# Mutating a nanobody against a MarR family transcriptional regulator

The starting design is a nanobody (VHH) modelled against a MarR family transcriptional regulator. Its CDR1 and CDR2 loops rest on the target's helices, while CDR3 reaches across to a strand and a neighbouring loop.

Target sequence: MKELKLKRVYLPAAATDGYRILVDRLWPRGLKKEEAAIDLWDKQLAPSTELRKWFAHVPDRFPEFARRYAAELRGNAALAGLAAELGRHEVVTLLFSARDEQHNNAVVLAQVLHDVLAK

Starting nanobody: EVQLVESGGGVVQPGGSLRLSCAASGFTISYNTMYWYRQAAGIERELIASIDTLGITDYVKSVKGRFTISRDNSENTMYLQMNSLRAEDTGLYYCATWALDPDEMEIPLHWGQGTLVTVSS

Co-folded model of the target and the binder:
Amino acid sequence: MKELKLKRVYLPAAATDGYRILVDRLWPRGLKKEEAAIDLWDKQLAPSTELRKWFAHVPDRFPEFARRYAAELRGNAALAGLAAELGRHEVVTLLFSARDEQHNNAVVLAQVLHDVLAK
Amino acid sequence: EVQLVESGGGVVQPGGSLRLSCAASGFTISYNTMYWYRQAAGIERELIASIDTLGITDYVKSVKGRFTISRDNSENTMYLQMNSLRAEDTGLYYCATWALDPDEMEIPLHWGQGTLVTVSS
């Protein structure tokens, strides 16, 4: 893997996105599966329902959300499997539905995946 | 913009100690895994230590027990305490992290400029 990108799932798919992975627990509202061009939907690694509801996309909570979500990820047996899948592709794009492009679950997941892949 | 600035390098005798600092700006170190790399002349950069968002540290065998990575979240700064220095520890030391570039929506690896450590007898 040479590039790991992030993109809102509602933006048009592009060939430069490479392998497209949706990382939300819930399917994006209003998006048809046949039009989404999603190669993998990995909801197993999405934040727990309790953490997602607590975070509620409040930016001031993002540092603590990031800490708690990273802890959930490191205890999740499926993390190694997703990291291996990333290694099969030159370009991977993690897709998310949140409007805040800087304070969301995909940002945290990407950082954790980089850490796993660096070791 | 993400910036990392290393400092604290210098010349020291074998068996001596140095403490390196990595001052971070443009992001909060508490939610990033932070890394120390080093580069000896003619060799590729090698990862030597990391500290994750939970504070869990990891070290390569050649430095384990001699080097301690830590961070001060209130100062947004990471440290590398290097004890029992050896000639083979000579090199340029870099801090690094994977951080979001919001203009490109990518998470590239960011490096500092490095700080030189020389262990000479």

Numbering is sequential along each chain and follows no antibody scheme. Every structure and every effect on binding described here is a computational prediction, not a measurement.

In CDR1, Tyr31 lies against target Phe62, Asn32 hydrogen-bonds to target Gln111, and Thr33 and Tyr35 meet target Asp115. In CDR2, Asp52 forms a salt bridge with target Arg74, and Leu54 touches target Ala71. In CDR3, Met105 pairs its backbone with that of target Leu6, Leu100 and Pro102 rest on target Gln102, and Trp98 and Ile107 contact target His114.

Each step makes mutations in the parent sequence, meaning the best binder design so far.

## Step 1: p.Tyr31Trp, p.Leu54Met and p.Leu100Ile

The original residues, one from each CDR, touch target Phe62, Ala71 and Gln102, respectively. Per the prediction, this trio appears to compromise binding severely.

The variant cannot be placed reliably on the target, so there are no contacts to explain the loss or implicate one mutation. All three are dropped.

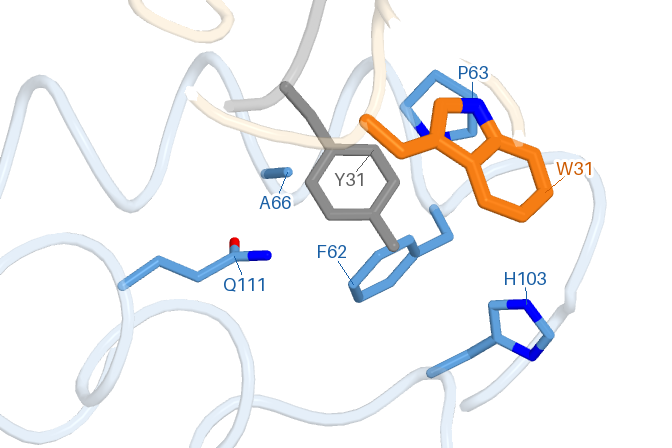
The p.Tyr31Trp site, with the old side chain in gray, the new one in orange, and target residues including Phe62, Pro63 and Ala66 in blue. These views use one predicted model apiece and draw its polar contacts as dashes; a bond that most other predictions lack is treated as absent in the text.

## Step 2: p.Ser50Glu

Binder Ser50 only grazes target Lys119. If the binder takes on p.Ser50Glu, its predicted engagement with the target is greatly impaired.

No dependable bound arrangement emerges. Glutamate beside lysine might suggest a salt bridge, but the longer, charged side chain may simply not fit here. Serine stays.

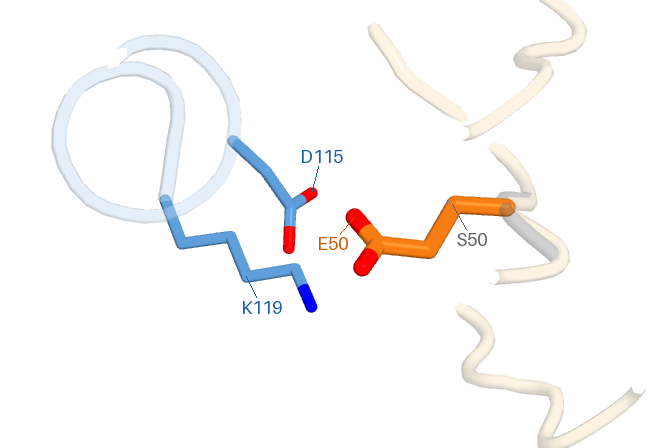
The p.Ser50Glu variant laid onto the earlier design's pose, beside target Asp115 and Lys119.

## Step 3: p.Met105Arg

Besides its backbone hydrogen bond, binder Met105 nestles against target Leu6, Phe96 and Glu101. The p.Met105Arg mutation is expected to lower affinity sharply.

Arginine keeps the backbone bond and forms a salt bridge with target Glu101, but loses the packing. A charge pair seems a poor substitute for covering this largely hydrophobic patch, and methionine is retained.

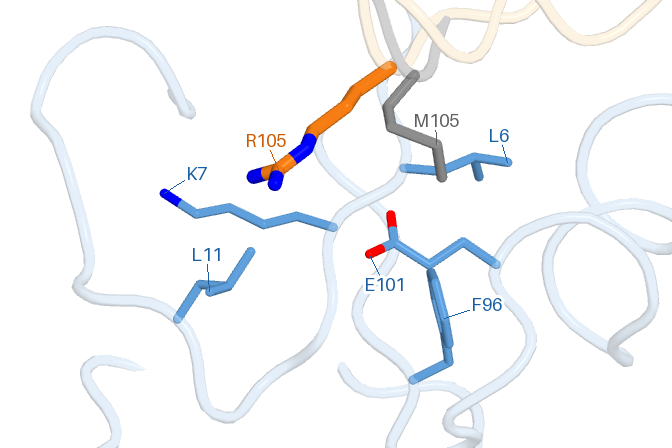
The p.Met105Arg site with target Leu6, Phe96 and Glu101.

## Step 4: p.Tyr31Leu, p.Asp58Gln and p.Glu106Asp

Binder Tyr31 contacts target Phe62, binder Asp58 brushes target Lys119, and binder Glu106 sits near the like-charged target Glu3. These mutations are predicted to render the binder far less potent than the parent sequence.

The nanobody shifts on the target. Its Leu31 meets target Pro63, its Gln58 hardly reaches target Lys119, and its Asp106 leaves the likely repulsion unresolved. Blame cannot be assigned to one mutation, and none is kept.

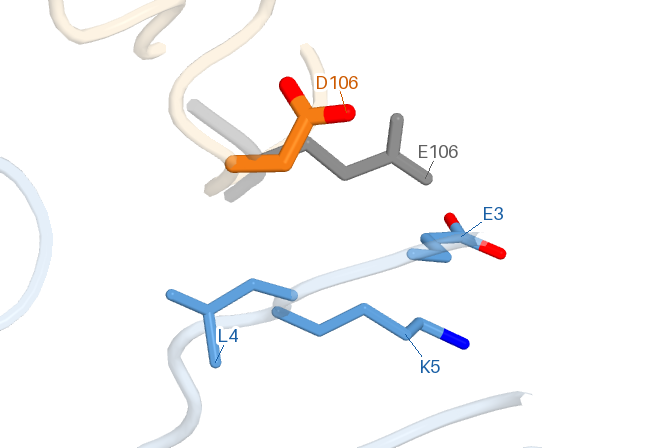
The p.Glu106Asp site with target Glu3, Leu4 and Lys5.

## Step 5: p.Tyr31Asp, p.Tyr35Phe and p.Glu106Val

Binder Tyr31 and Glu106, beside target Phe62 and Glu3, now change together with binder Tyr35, which hydrogen-bonds to target Asp115. As long as this set is included, the binder is predicted to underperform the parent sequence by a wide margin.

Binder Val106 packs against target Lys5, but binder Asp31 only skims target Pro63. Binder Phe35, lacking a hydroxyl, trades the hydrogen bond for contact with target Ala118. The CDR1 losses may outweigh any relief of charge repulsion, and the set is discarded.

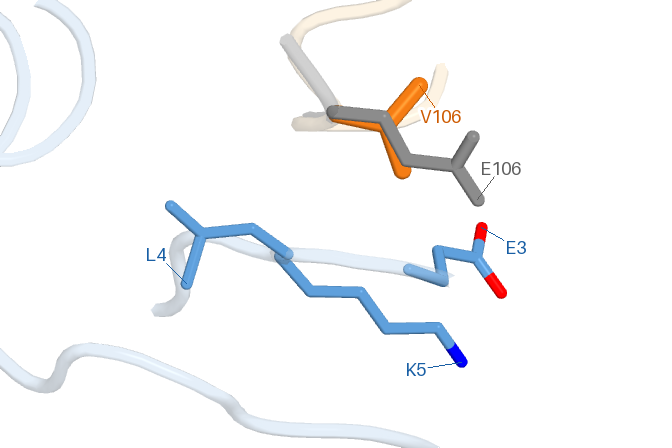
The p.Glu106Val site with target Glu3, Leu4 and Lys5.

## Step 6: p.Thr53Ile

Binder Thr53 makes only glancing contact with target Arg67 and Ala70. If p.Thr53Ile is made, binding is predicted to be better.

Isoleucine packs against both residues. Binder Leu54 also gains target Ala70, and binder Ile56 settles onto target Arg74, which loses its salt bridge to binder Asp52. Broader nonpolar contact along the helix appears to be worth more than that charge pair. The mutation enters the parent sequence.

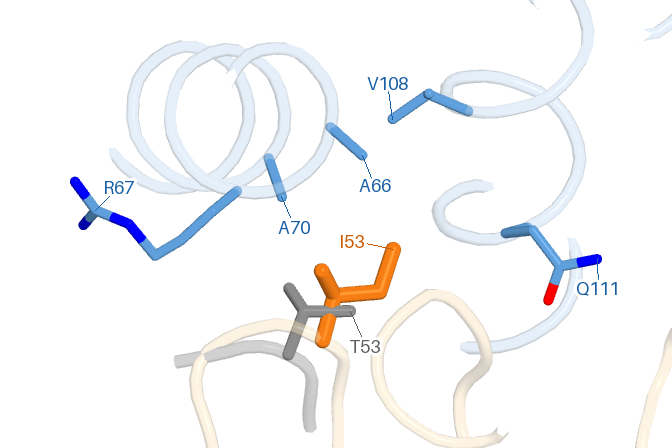
The p.Thr53Ile site with target Ala66, Arg67, Ala70 and Gln111.

## Step 7: p.Ile107Val

Binder Ile107 lies against target Leu6, Ala110 and His114, and its backbone hydrogen-bonds to target Leu4 and His114. Per the prediction, p.Ile107Val appears to boost binding.

Valine keeps both bonds and the packing on target Leu6 and His114, while binder Leu100 now also reaches target Leu6. Trimming one carbon may let CDR3 settle more closely against the strand. This mutation is carried forward.

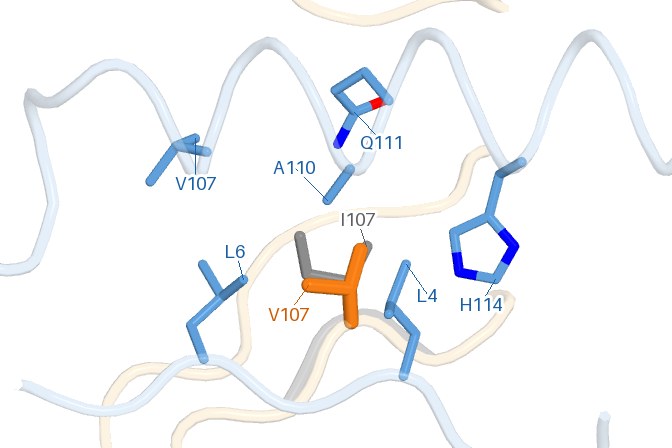
The p.Ile107Val site with target Leu4, Leu6, Ala110 and His114.

## Step 8: p.Leu54Ile, p.Trp98Tyr and p.Glu106Val

Binder Leu54 covers target Arg67, Ala70 and Ala71. Binder Trp98 touches target His114 and Ala118, hydrogen-bonding to the histidine, and binder Glu106 rests on target Lys5 near target Glu3. If the binder takes on all three mutations, its modelled engagement will likely be enhanced.

Binder Ile54 keeps the same partners. Binder Tyr98 retains a backbone bond to target Gln111 and packing on target His114, but loses tryptophan's other contacts. Binder Val106 lies against target Glu3 and Lys5, and binder Ile53 gains target Gln111. Removing the repulsion plausibly helps, although this step cannot separate the contributions. All three join the parent sequence.

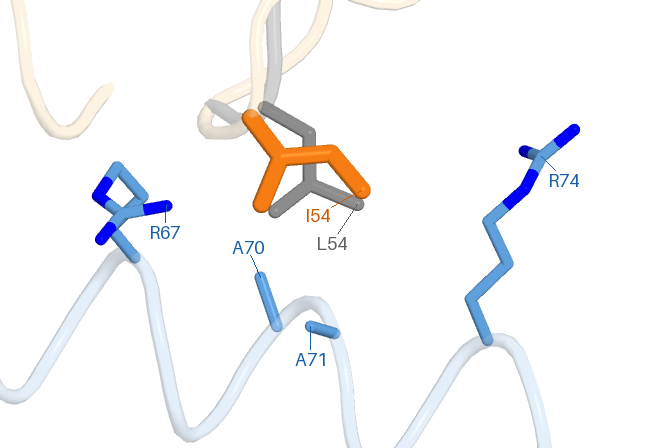
The p.Leu54Ile site with target Arg67, Ala70, Ala71 and Arg74.

## Step 9: p.Ile53Thr, p.Ile56Trp and p.Met105Gln

Binder Ile53 now touches target Ala66, Ala70 and Gln111, binder Ile56 touches target Arg74, and binder Met105 covers target Leu6, Phe96 and Glu101. The combination is expected to lower affinity greatly.

Binder Trp56 still meets target Arg74, but binder Thr53 scarcely reaches target Ala70, and binder Gln105 swaps its packing for a hydrogen bond to target Glu101. CDR1 also loses contacts with target Ala66 and Gln111. Reduced hydrophobic packing is a likely cause, and the parent sequence stands.

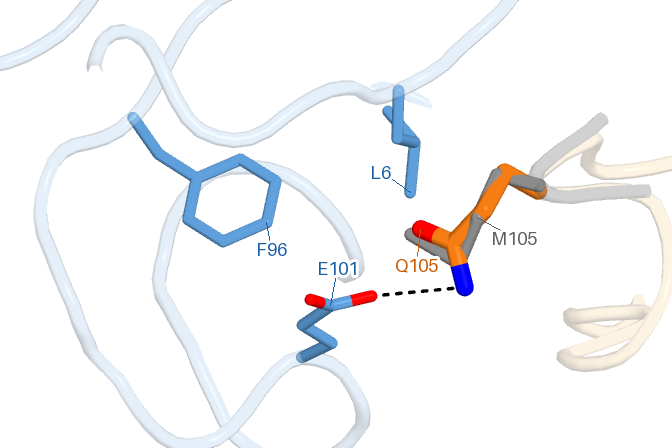
The p.Met105Gln site with target Leu6, Phe96 and Glu101.

## Step 10: p.Tyr31His

Binder Tyr31 now spans target Phe62, Pro63 and Ala66. The p.Tyr31His mutation is predicted to leave the binder about as potent as the parent sequence.

The smaller ring packs only against target Pro63, which suggests that the other contacts add little. With no clear gain, tyrosine stays.

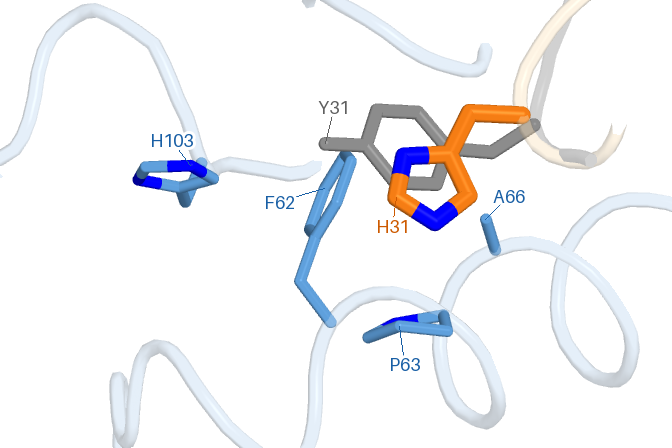
The p.Tyr31His site with target Phe62, Pro63 and Ala66.

## Step 11: p.Tyr31Trp

A larger ring replaces the same tyrosine over target Phe62, Pro63 and Ala66. With p.Tyr31Trp included, the binder is expected to track the parent sequence closely.

Tryptophan contacts target Phe62 and Pro63, and its extra surface seems to bring no advantage. It is not adopted. Its tolerance here hints that it was not the sole cause of the loss in step 1, though the parent sequence has since changed.

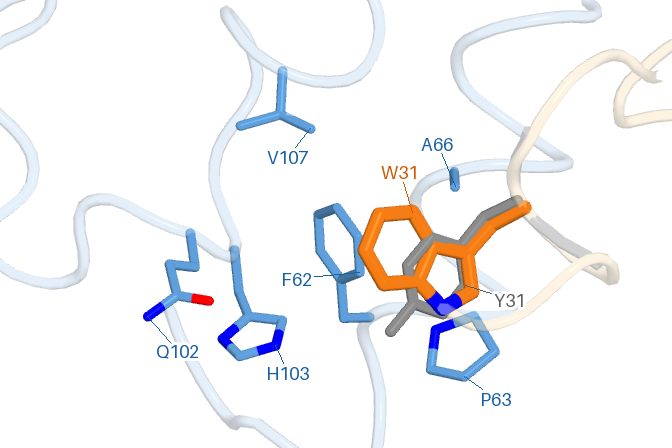
The p.Tyr31Trp site with target Phe62, Pro63, Ala66 and His103.

## Step 12: p.Tyr31Ile

Here a branched aliphatic side chain replaces the ring facing target Phe62, Pro63 and Ala66. If p.Tyr31Ile is made, computed binding is comparable.

Isoleucine reaches the same target residues, so aromatic character appears unnecessary. The parent sequence is unchanged.

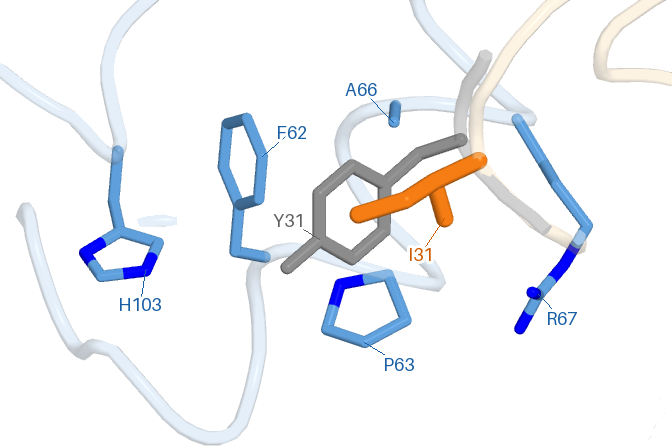
The p.Tyr31Ile site with target Phe62, Pro63 and Ala66.

## Step 13: p.Ile54Leu

Binder Ile54, lying on target Arg67, Ala70 and Ala71, reverts to leucine. Per the prediction, p.Ile54Leu appears to be neutral.

Leucine covers the same patch, although binder Ile53 loses target Gln111. Either isomer seems to serve, so the gain in step 8 probably comes from p.Trp98Tyr, p.Glu106Val or both. Isoleucine remains.

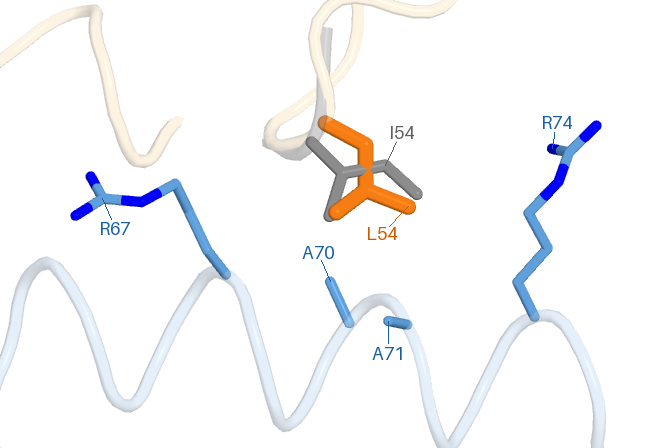
The p.Ile54Leu site with target Arg67, Ala70 and Ala71.

## Step 14: p.Thr57Pro, p.Met105Gln and p.Val106Ile

Binder Thr57 has no consistent target contact. Binder Met105 sits against target Leu6, Phe96 and Glu101, and binder Val106 against target Glu3 and Lys5. If the binder takes on these mutations, its engagement is predicted to be impaired.

Binder Pro57 likewise finds no steady partner, and binder Ile106 keeps valine's contacts, but binder Gln105 holds only the backbone bond to target Leu6. Binder Asn32 loses its hydrogen bond to target Gln111, and binder Pro102 its packing on target Gln102. Losing methionine is the likeliest cause, in line with steps 3 and 9, though it is not isolated here. Nothing is carried forward.

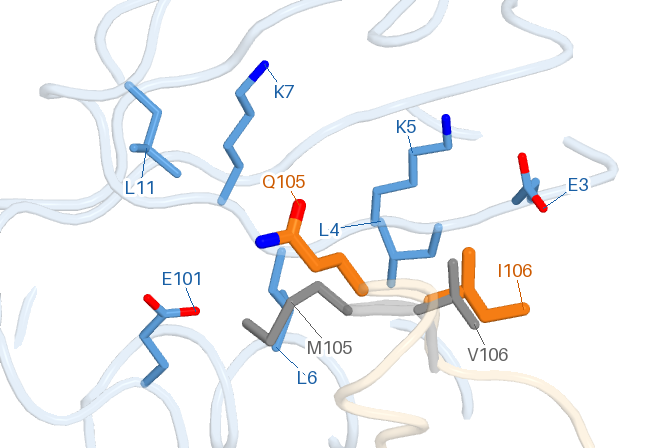
The p.Met105Gln and p.Val106Ile sites with target Glu3, Lys5, Leu6 and Glu101.

## Step 15: p.Tyr31Ser

This mutation removes most of the side chain that covers target Phe62, Pro63 and Ala66. It is expected to leave affinity essentially intact.

Serine merely brushes those residues and target Gln111. Meanwhile, binder Ile54 gains target Arg74 and binder Ile53 loses target Gln111. Packing at binder position 31 seems dispensable in this parent sequence, a reminder that a visible contact need not contribute much. Tyrosine is kept.

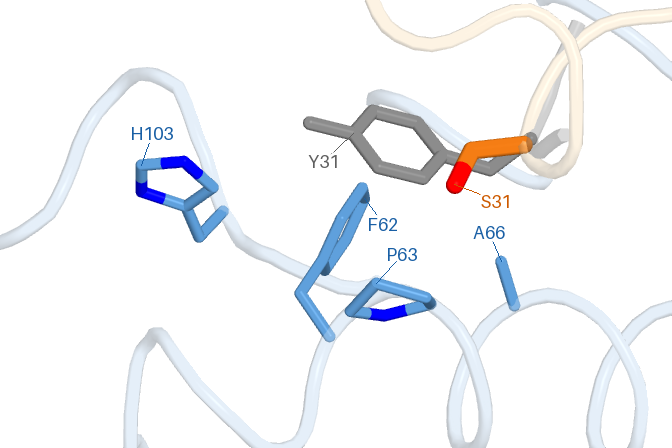
The p.Tyr31Ser site with target Phe62, Pro63 and Ala66.

## Step 16: p.Tyr35His

Binder Tyr35 both leans on and hydrogen-bonds to target Asp115. As long as p.Tyr35His is included, the binder is predicted to underperform the parent sequence.

Histidine hardly reaches the aspartate and is probably too short to replace tyrosine. Binder Thr33 gains a hydrogen bond to target Asp115, but target Lys119 loses its hydrogen bond with binder Ser50 and its salt bridge with binder Asp58. The mutation is dropped.

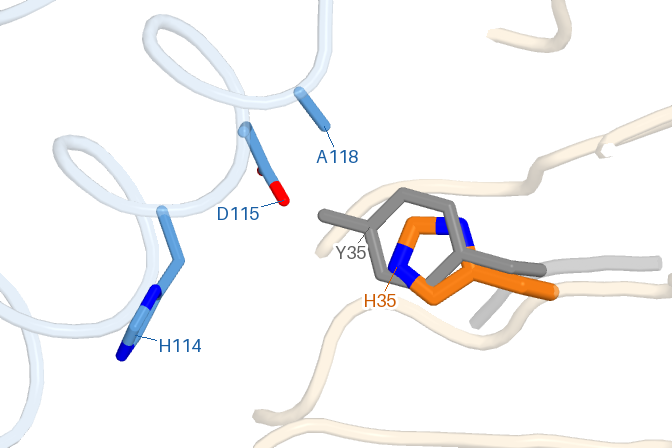
The p.Tyr35His site with target His114, Asp115 and Ala118.

## Step 17: p.Pro102Val

Binder Pro102 rests against Gln102 in a target loop. In the computed complex, p.Pro102Val leaves the binder about as potent as the parent sequence.

Valine preserves that contact, although binder Met105 slips off target Phe96. Proline's rigid ring does not appear essential, but valine offers no clear gain and is not adopted.

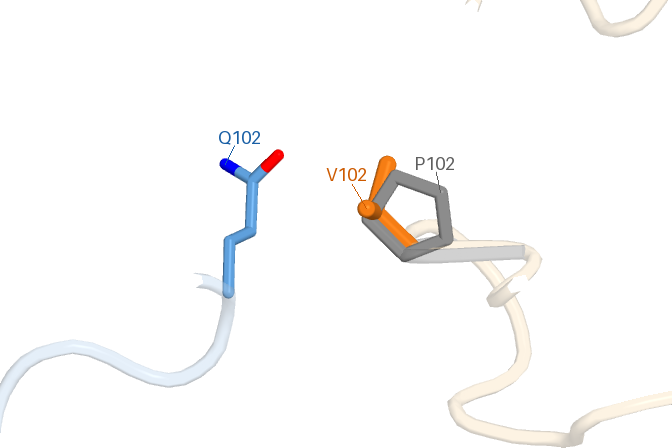
The p.Pro102Val site with target Gln102.

## Step 18: p.Tyr35Phe

This mutation deletes only the hydroxyl through which binder Tyr35 hydrogen-bonds to target Asp115. If p.Tyr35Phe is made, binding is predicted to be poorer.

The ring now meets target Ala118, and binder Asn32 and Ser50 lose their hydrogen bonds to target Gln111 and Lys119. Together with step 16, this suggests that the site needs both tyrosine's reach and its hydroxyl, which may steady the surrounding polar contacts. Tyrosine stays.

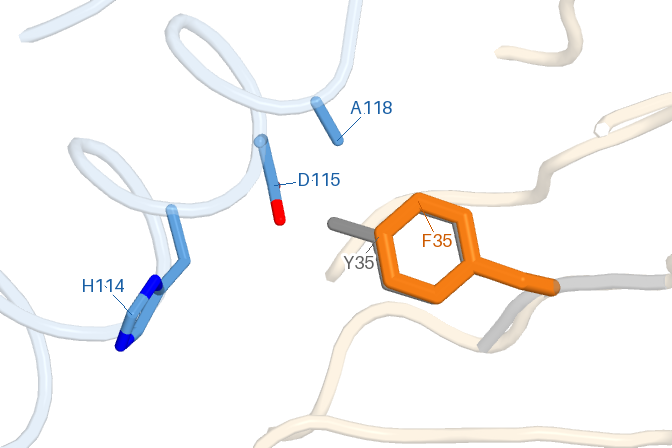
The p.Tyr35Phe site with target His114, Asp115 and Ala118.

## The final design

The best design is the one from step 8, carrying p.Thr53Ile, p.Leu54Ile, p.Trp98Tyr, p.Glu106Val and p.Ile107Val. It is predicted to bind far better than the starting nanobody, and its interface is modelled with confidence.

Final nanobody: EVQLVESGGGVVQPGGSLRLSCAASGFTISYNTMYWYRQAAGIERELIASIDIIGITDYVKSVKGRFTISRDNSENTMYLQMNSLRAEDTGLYYCATYALDPDEMVVPLHWGQGTLVTVSS

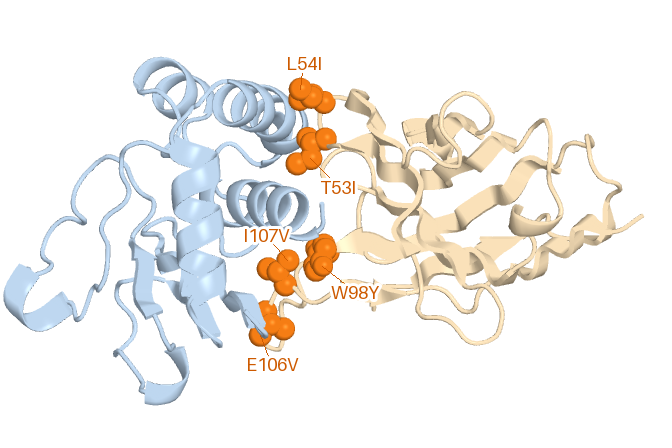
The whole final complex, with the target in pale blue, the binder in pale orange, and side chains that differ from the start as orange spheres.

## What this target wants from a binder

Along the target helix from Ala66 to Arg74, the predictions favor aliphatic CDR2 side chains: isoleucine at binder position 53 and either isoleucine or leucine at 54, with Ile56 alongside.

At the target strand, they favor backbone pairing with target Leu4 and Leu6, supported by methionine at binder position 105 and valine at 107. Valine at binder position 106 and tyrosine at 98 belong to a favorable combination, but their separate worth is unknown.

Around target Gln111, Asp115 and Lys119, they favor a polar network built on binder Tyr35, with binder Asn32, Thr33, Ser50 and Asp58 around it. By contrast, binder position 31 accepts histidine, tryptophan, isoleucine or serine, and position 102 accepts valine.

The binder changes to avoid, according to the predictions, are glutamate at 50, histidine or phenylalanine at 35, and arginine or probably glutamine at 105, where a new polar contact does not appear to repay the lost hydrophobic packing.